# Fitting a nanobody to a STAS domain

How can a binder cover an oily patch bordered by positive charges? This site on a STAS domain-containing protein sets leucine, valine, phenylalanine and isoleucine beside arginine and lysine, whose charges are costly to remove from water.

Target sequence: MEIRTLFDEVPYEFALEGRLDTNTAPQLEDFVGDLYAQAVSDIVVDMKKCDFVSSAGLRVIVAMQKRASSSNGSLVFRHVQDEVMDVFQMTGFDKILTFV

Starting nanobody: QVQLVETGGGLVQTGGSLRLSCKASGRTSNIAAMGWFRQAPGKERDFVAKIRWSGGSTTYADSVKGRFTISRDNASNMVYLLMNNLKPEDTAVYYCAANALRIDIEDDPEWYLYWGQGTQVTVSS

The predicted pose of the binder on its target:
Amino acid sequence: MEIRTLFDEVPYEFALEGRLDTNTAPQLEDFVGDLYAQAVSDIVVDMKKCDFVSSAGLRVIVAMQKRASSSNGSLVFRHVQDEVMDVFQMTGFDKILTFV
Amino acid sequence: QVQLVETGGGLVQTGGSLRLSCKASGRTSNIAAMGWFRQAPGKERDFVAKIRWSGGSTTYADSVKGRFTISRDNASNMVYLLMNNLKPEDTAVYYCAANALRIDIEDDPEWYLYWGQGTQVTVSS
């Protein structure tokens, strides 16, 4: 999975490209951990090229949402593919995440 | 969103009982399950019990099975934890937690988005 920075100011925007699964979820966790260490609080995640999210990936997304809520920041998802949106809807993530 | 407020903590003797209460308010229609976690000094937050909002199925940590009972009152959006036969190792801050997810969440606190402020339970000998 590739994580590609699209905009590195406010909000911080990055793209997820490929699969967010058990093997790649740690990569995303480490990446956003570094952003949080730099006091980044407003994040946009572009998912145009992300075609799969597993439970391990959802776990990282929950942690990101918790951090946004506790830090009075923002977390927004863009260009979520239909199959990934179906996963969000089936799991209830559509009710807790913000999409544009 | 959802606000959770715990009450009922306090000091109790070994073998005693306490009942904790948690009132949910706000967008409570999104709640799928509520539960209790506890944190002893220097330890991680541990699962205690949960109850699903629909159907009322319950799950307990092994360390509290047979001693603790989780229950709910749908009309008042209340969840209760009845703690019987308390032991010194039950001493902790107890947190009410809720989630909106429709998946069967394991006992991991990282899956829970909504938390109360915590209430102290102290069990003396």
């Amino acid at each position: 999975m590739e994580i590609r920075t699209l905009f590195d100011e406010v909000p911080y925007e990055f793209a997820l490209e490929g699969r967010l699964d058990t093997n790649t979820a740690p990569q995303l966790e480490d990446f956003v951990g570094d952003l949080y260490a730099q006091a980044v609080s407003d994040i946009v995640v572009d998912m145009k090229k992300c075609d799969f999210v597993s439970s391990a990936g959802l776990r990282v997304i929950v942690a990101m949402q918790k951090r946004a809520s506790s830090s009075n920041g923002s977390l927004v998802f863009r260009h979520v593919q239909d199959e990934v949106m179906d996963v969000f809807q089936m799991t209830g993530f559509d009710k807790i995440l913000t999409f544009v | 969103q959802v606000q959770l407020v715990e009450t009922g903590g306090g000091l109790v003797q070994t073998g005693g009982s306490l009942r904790l209460s948690c009132k949910a308010s706000g967008r409570t229609s999104n709640i799928a399950a509520m539960g209790w976690f506890r944190q002893a000094p220097g330890k991680e937050r541990d699962f205690v019990a949960k109850i699903r909002w629909s159907g009322g199925s319950t799950t307990y940590a092994d360390s509290v099975k047979g001693r603790f009972t989780i229950s709910r009152d749908n009309a008042s959006n209340m969840v209760y934890l009845l703690m019987n036969n308390l032991k010194p190792e039950d001493t902790a801050v107890y947190y009410c937690a809720a989630n909106a997810l429709r998946i069967d969440i394991e006992d991991d606190p990282e899956w829970y988005l909504y938390w109360g402020q915590g209430t102290q339970v102290t069990v003396s000998s």

All structures and binding effects here are computed, and experiments might show otherwise. Numbering is sequential along each chain, not by an antibody scheme.

The starting interface runs through the nanobody's third binding loop, CDR3, where all mutations lie unless noted. Each trial mutates the best nanobody so far, the parent, and is compared with it. Mutations carry forward only when predicted affinity rises.

## Trial 1

With isoleucine in place of Leu101 and tyrosine in place of Asp108, predicted affinity falls. In the parent, Leu101 rests against target Phe93 and Asp108 forms a salt bridge with target Arg59. The variant has no reliable pose, so lost charge pairing and altered branching are only possible causes.

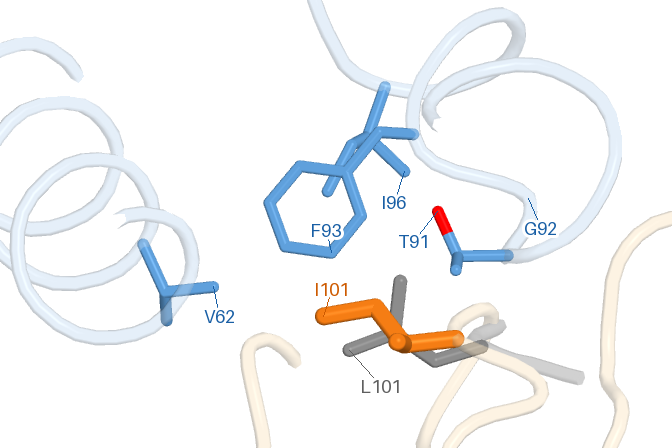
Isoleucine (orange) in place of Leu101 (gray), with target residues including Val62, Phe93 and Ile96 in blue. Each close-up shows one of several predicted models, with close polar atoms joined by dashes; the discussion ignores those that don't recur across predictions.

## Trial 2

Proline in place of Arg102 and aspartate in place of Glu110 make the modelled interaction weaker. Arg102 shares a backbone hydrogen bond with target Thr91, while Glu110 pairs with target Lys66. The new contacts are uncertain, but proline's ring may distort the backbone pairing.

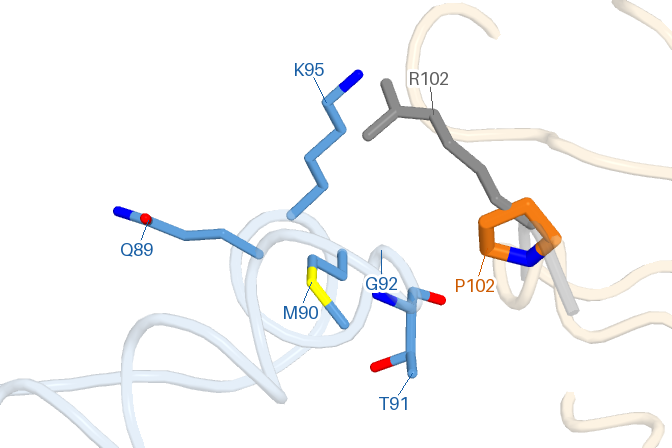
Proline in place of Arg102, with target Met90, Thr91 and Lys95.

## Trial 3

This trial puts proline in place of Arg102, asparagine in place of Glu106 and aspartate in place of Glu110, and predicted affinity falls. Glu106 has no lasting target contact, and neutralizing it fails to rescue the other two mutations. Again, no dependable pose emerges.

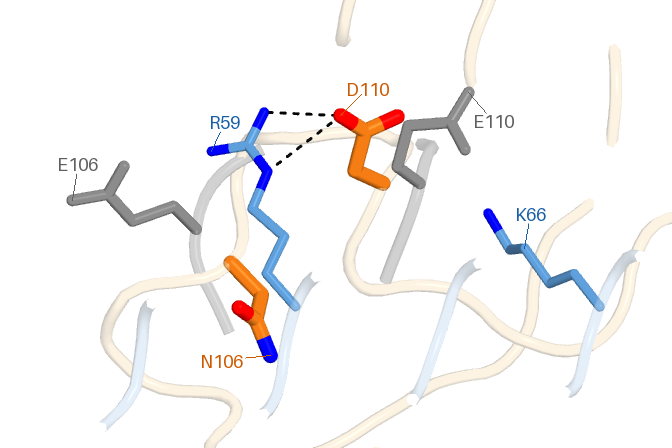
Aspartate in place of Glu110 and asparagine in place of Glu106, with target Arg59 and Lys66.

## Trial 4

Given lysine in place of Ala100 and asparagine in place of Asp108, the modelled interaction gets weaker. Ala100 grazes target Gly92 and Ile96, and Asp108 pairs with target Arg59. The variant's placement is unclear, but adding a positive charge while removing a negative one plausibly suits this basic site poorly.

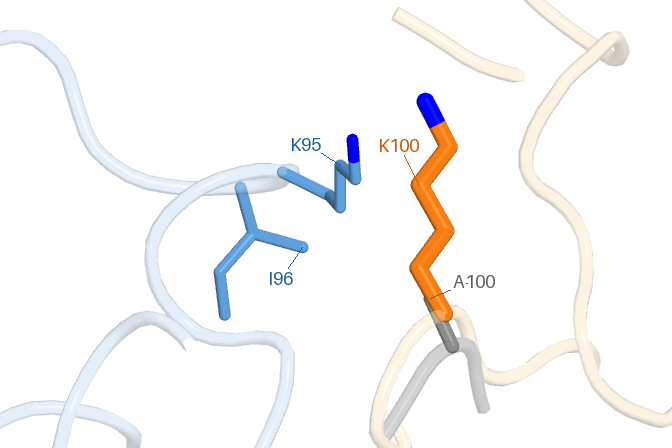
Lysine in place of Ala100, with target Lys95 and Ile96.

## Trial 5

With aspartate in place of Asn30, in CDR1, and phenylalanine in place of Ala100, predicted affinity rises. Both old residues only brush the target. Now Asp30 forms a salt bridge with target Lys95, and the larger Phe100 lies against target Ile96. Either contact could explain the gain, and this variant becomes the parent.

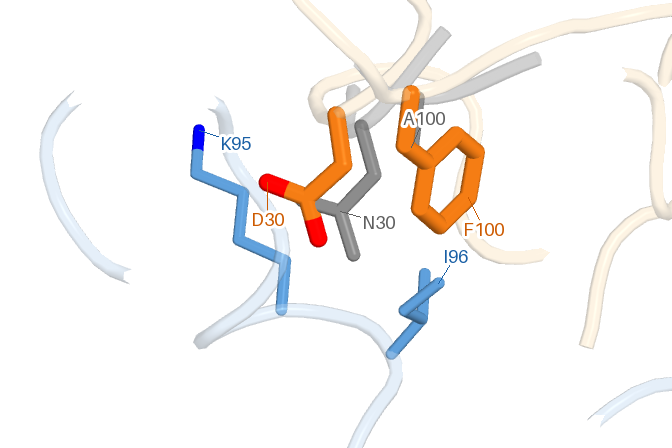
Phenylalanine in place of Ala100 and aspartate in place of Asn30, with target Lys95 and Ile96.

## Trial 6

Threonine in place of Arg102 and glycine in place of Ile103 make the modelled interaction much weaker. Both parent residues touch target Thr91, and Ile103 also reaches target Phe93. Glycine may sacrifice that packing and loosen the loop, though no trustworthy pose confirms it.

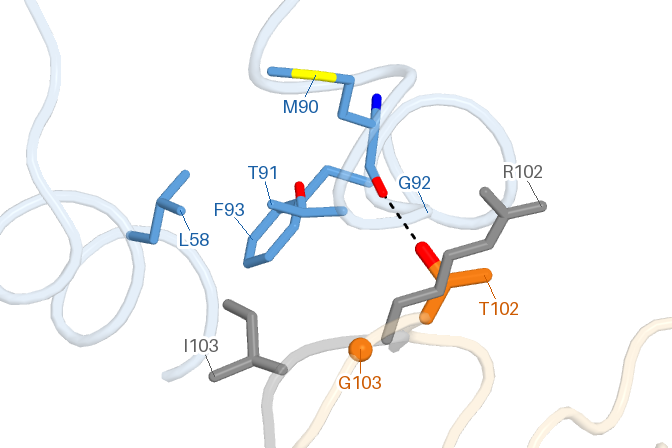
Threonine in place of Arg102 and glycine in place of Ile103, with target Thr91 and Phe93.

## Trial 7

With serine in place of Asp30, threonine in place of Asn99 and glycine in place of Arg102, predicted affinity falls. The new geometry is unresolved. Serine cannot keep the salt bridge to target Lys95, and glycine has no side chain to lay against target Thr91, so either may contribute. Asn99 has no stable contact to lose.

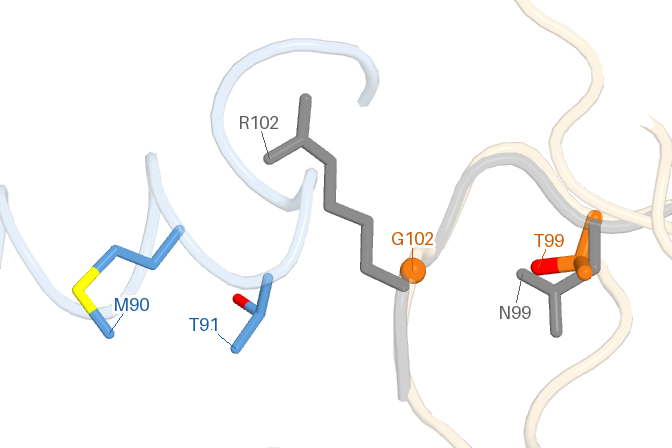
Glycine in place of Arg102 and threonine in place of Asn99, with target Met90 and Thr91.

## Trial 8

This variant has tyrosine in place of Asp30, leucine in place of Phe100 and tyrosine in place of Trp111. Predicted affinity falls sharply, leaving no credible pose. Trp111 spans target Leu58, Arg59, Val62 and Phe93, which a smaller ring may cover poorly. The parent's contacts with target Lys95 and Ile96 are also at stake.

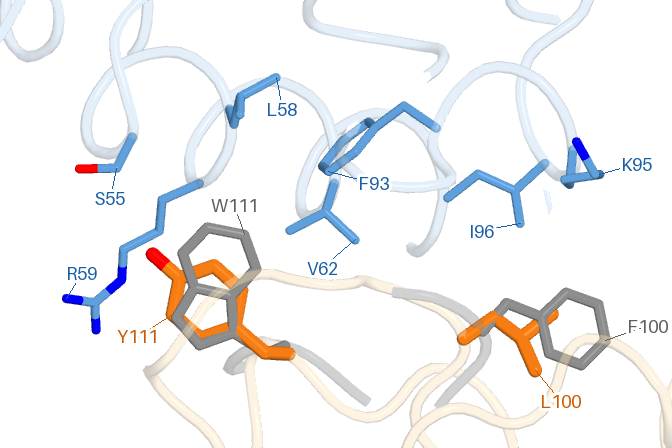
Tyrosine in place of Trp111 and leucine in place of Phe100, with target Leu58, Val62, Phe93 and Ile96.

## Trial 9

With valine in place of Arg27 in CDR1, arginine in place of Leu101 and isoleucine in place of Leu113, the modelled interaction gets far weaker. Arg27 skims target Lys95, Leu101 meets target Gly92 and Phe93, and Leu113 meets target Ile96. Charge at the nonpolar position 101 is one plausible cause, but the variant cannot be placed reliably.

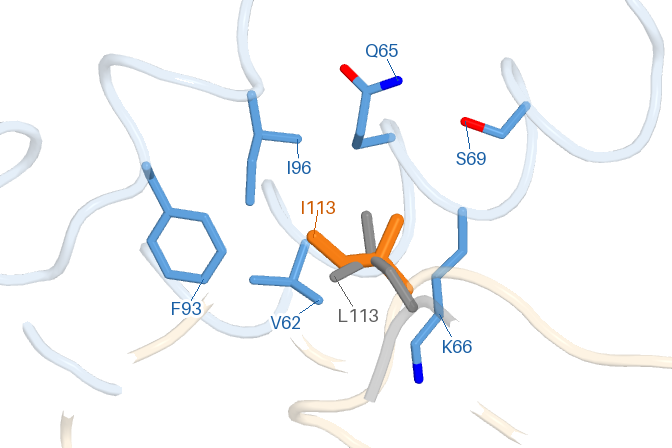
Isoleucine in place of Leu113, with target Val62, Lys66 and Ile96.

## Trial 10

Here phenylalanine stands in place of Arg102, leucine in place of Ile103 and phenylalanine in place of Leu113, and predicted affinity falls. Phe102 keeps the backbone bond to target Thr91, Leu103 trades target Phe93 for Leu58, and Phe113 adds target Val62, Gln65 and Lys66. Meanwhile, binder Glu110 loses its salt bridge to Lys66. The wider packing may not repay what it disturbs.

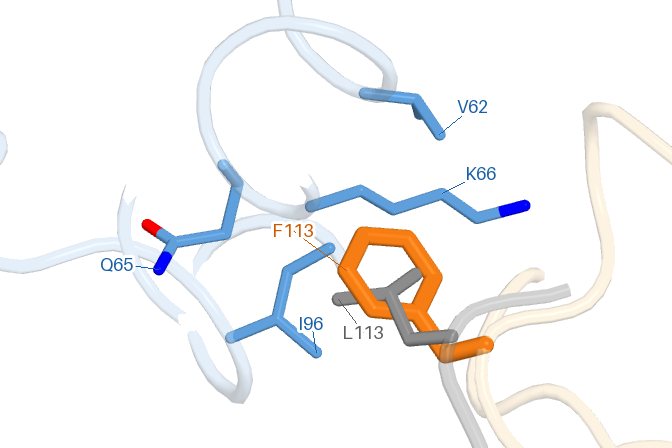
Phenylalanine in place of Leu113, with target Val62, Gln65, Lys66 and Ile96.

## Trial 11

Lysine in place of Arg102, threonine in place of Ile103 and aspartate in place of Glu110 make the modelled interaction weaker. Lys102 keeps the backbone bond but brings its charge near target Lys95, and Thr103 loses contact with target Phe93. Asp110 shifts the salt bridge from target Lys66 to Arg59. Repulsion and reduced nonpolar packing may explain the decline.

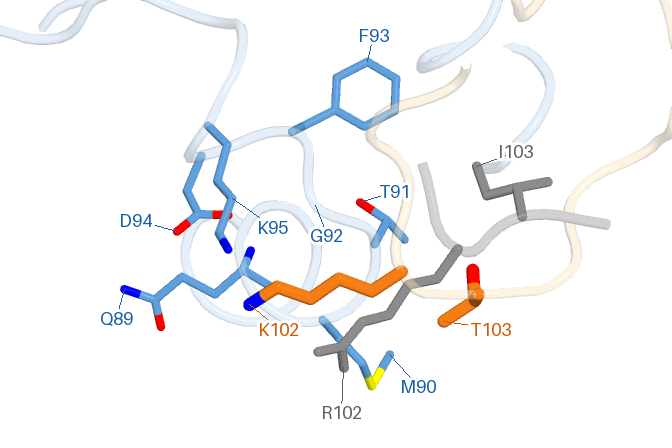
Lysine in place of Arg102 and threonine in place of Ile103, with target Thr91, Phe93 and Lys95.

## Trial 12

With asparagine in place of Leu101 and aspartate in place of Trp111, predicted affinity falls steeply. Both parent residues cover target Phe93. No convincing pose remains, as might be expected when small polar groups replace the partners of an oily patch.

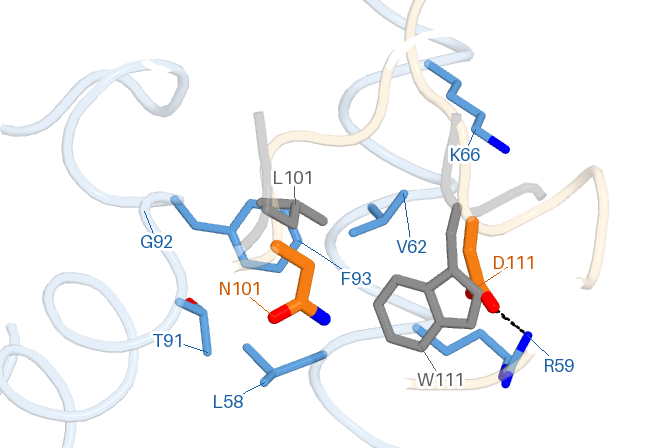
Asparagine in place of Leu101 and aspartate in place of Trp111, with target Leu58, Val62 and Phe93.

## Trial 13

Glutamate in place of Asp108 and tyrosine in place of Leu113 leave the modelled interaction much weaker. The parent residues contact target Arg59 and Ile96, respectively. Since charge is conserved, the acid's extra length or tyrosine's bulk and hydroxyl may be responsible, but the new contacts are unknown.

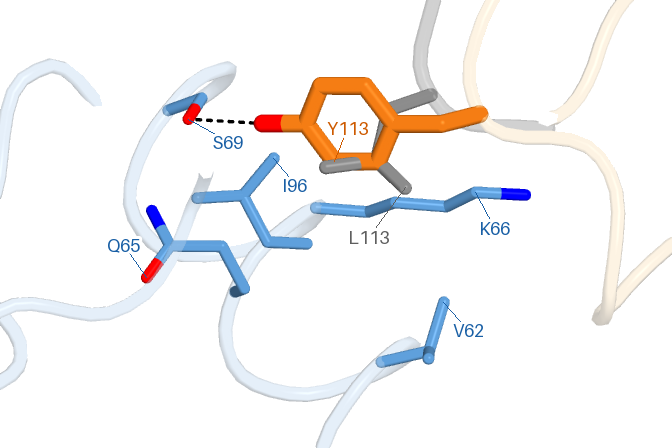
Tyrosine in place of Leu113, with target Val62, Lys66 and Ile96.

## Trial 14

This trial combines tryptophan in place of Leu101, tryptophan in place of Pro109 and tyrosine in place of Glu110. Predicted affinity falls greatly, and the pose is uncertain. In the parent, Leu101 sits against target Gly92 and Phe93, while Pro109 brushes target Lys66 and Glu110 pairs with it. The large rings may crowd the interface, and tyrosine forfeits a charge.

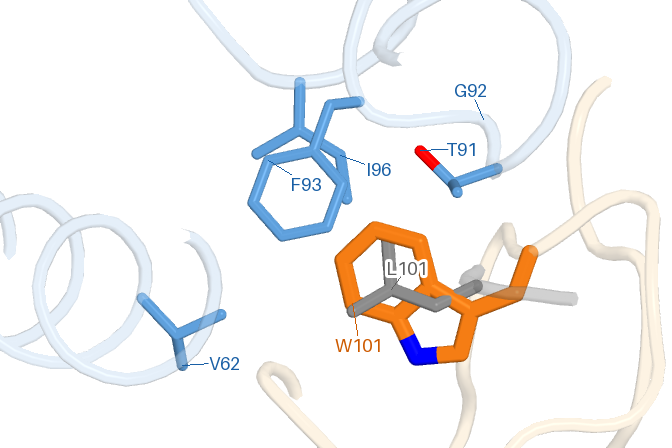
Tryptophan in place of Leu101, with target Val62, Gly92 and Phe93.

## Trial 15

With threonine in place of Asn99, glutamate in place of Pro109 and aspartate in place of Glu110, the modelled interaction gets much stronger. Position 110 exchanges its salt bridge with target Lys66 for one with Arg59, and the backbones of Glu109 and Asp110 both hydrogen-bond to Lys66. Thr99, like asparagine, makes no persistent contact.

Replacing proline with an acid may help the loop settle against these basic residues. Still, no mutation is isolated, and Thr99 and Asp110 also occur in rejected variants. All three enter the new parent.

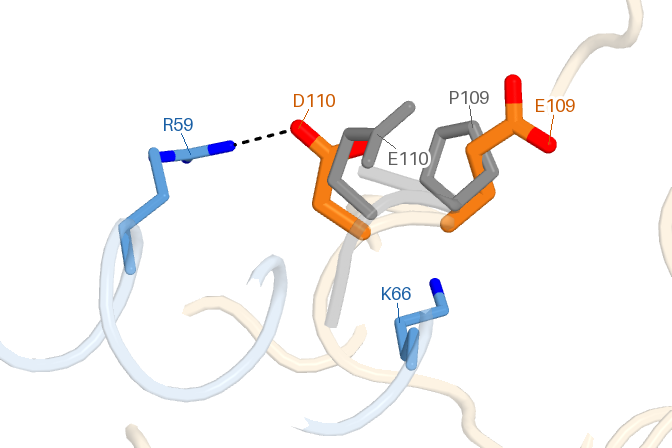
Aspartate in place of Glu110 and glutamate in place of Pro109, with target Arg59 and Lys66.

## Trial 16

Given glutamate in place of Ile105, asparagine in place of Asp108 and arginine in place of Tyr112, predicted affinity falls sharply. Ile105 only grazes target Arg59, whereas Asp108 pairs with it, and the Tyr112 backbone bonds to target Lys66. Without a reliable pose, the lost salt bridge and repulsion near Lys66 remain inferences.

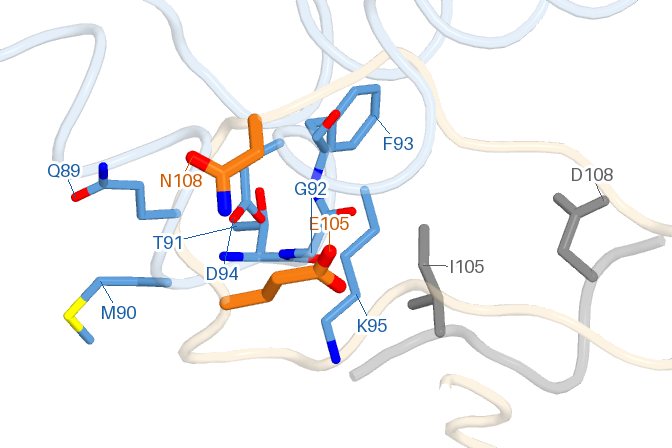
Asparagine in place of Asp108 and glutamate in place of Ile105, overlaid on the parent's pose, with target Thr91, Phe93 and Lys95.

## Trial 17

With isoleucine in place of Arg102, aspartate in place of Ile105 and leucine in place of Glu106, predicted affinity rises. Ile102 keeps the backbone bond to target Thr91 and rests against that residue, while the positive charge near target Lys95 disappears. Neither Asp105 nor Leu106 steadily contacts the target.

Elsewhere, binder Asp30 loses its salt bridge and Ile103 loses contact with target Phe93. Reduced repulsion and new packing may outweigh these losses, though the mutations are not tested separately. All three are kept.

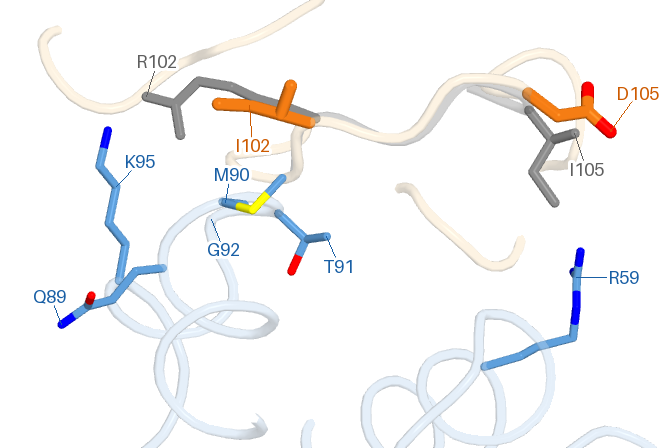
Isoleucine in place of Arg102 and aspartate in place of Ile105, with target Arg59, Thr91 and Lys95.

## What the target wants

Trial 17 gives the best design overall, with a confidently modelled interface and predicted affinity far above the start. It carries Asp30, Thr99, Phe100, Ile102, Asp105, Leu106, Glu109 and Asp110.

Final nanobody: QVQLVETGGGLVQTGGSLRLSCKASGRTSDIAAMGWFRQAPGKERDFVAKIRWSGGSTTYADSVKGRFTISRDNASNMVYLLMNNLKPEDTAVYYCAATFLIIDDLDDEDWYLYWGQGTQVTVSS

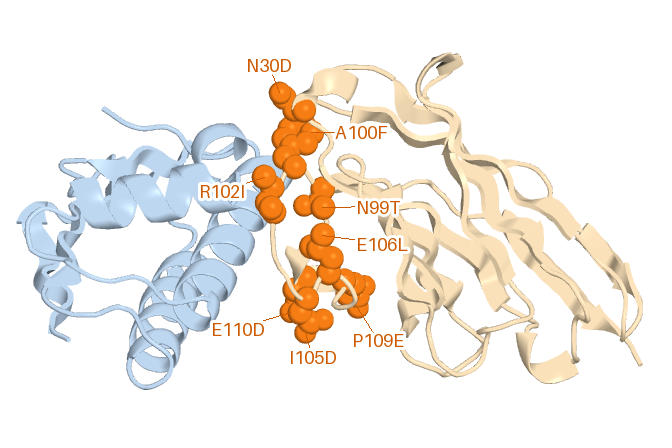
The final complex, with the target pale blue, the binder pale orange and side chains that differ from the start as orange spheres.

The predictions favor a nonpolar center, with binder Trp111 across target Leu58, Arg59, Val62 and Phe93. Leucines at binder positions 101 and 113 cover target Val62 and Ile96, and binder Phe100 also meets Ile96. Isoleucines suit positions 102 and 103 beside target Thr91, with the backbone bond from 102 preserved.

At the rim, they favor acids. Binder Asp108 and Asp110 pair with target Arg59, Glu109 adds negative charge, and Asp30 lies against target Lys95. The binder backbone at 110 and 112 holds target Lys66.

They disfavor polar replacements in the center, larger rings at 101 or 113, proline or glycine at 102, changes to Asp108, and added positive charge facing the basic rim. Because every trial changes several residues, these preferences are better supported as combinations than as rules for single positions.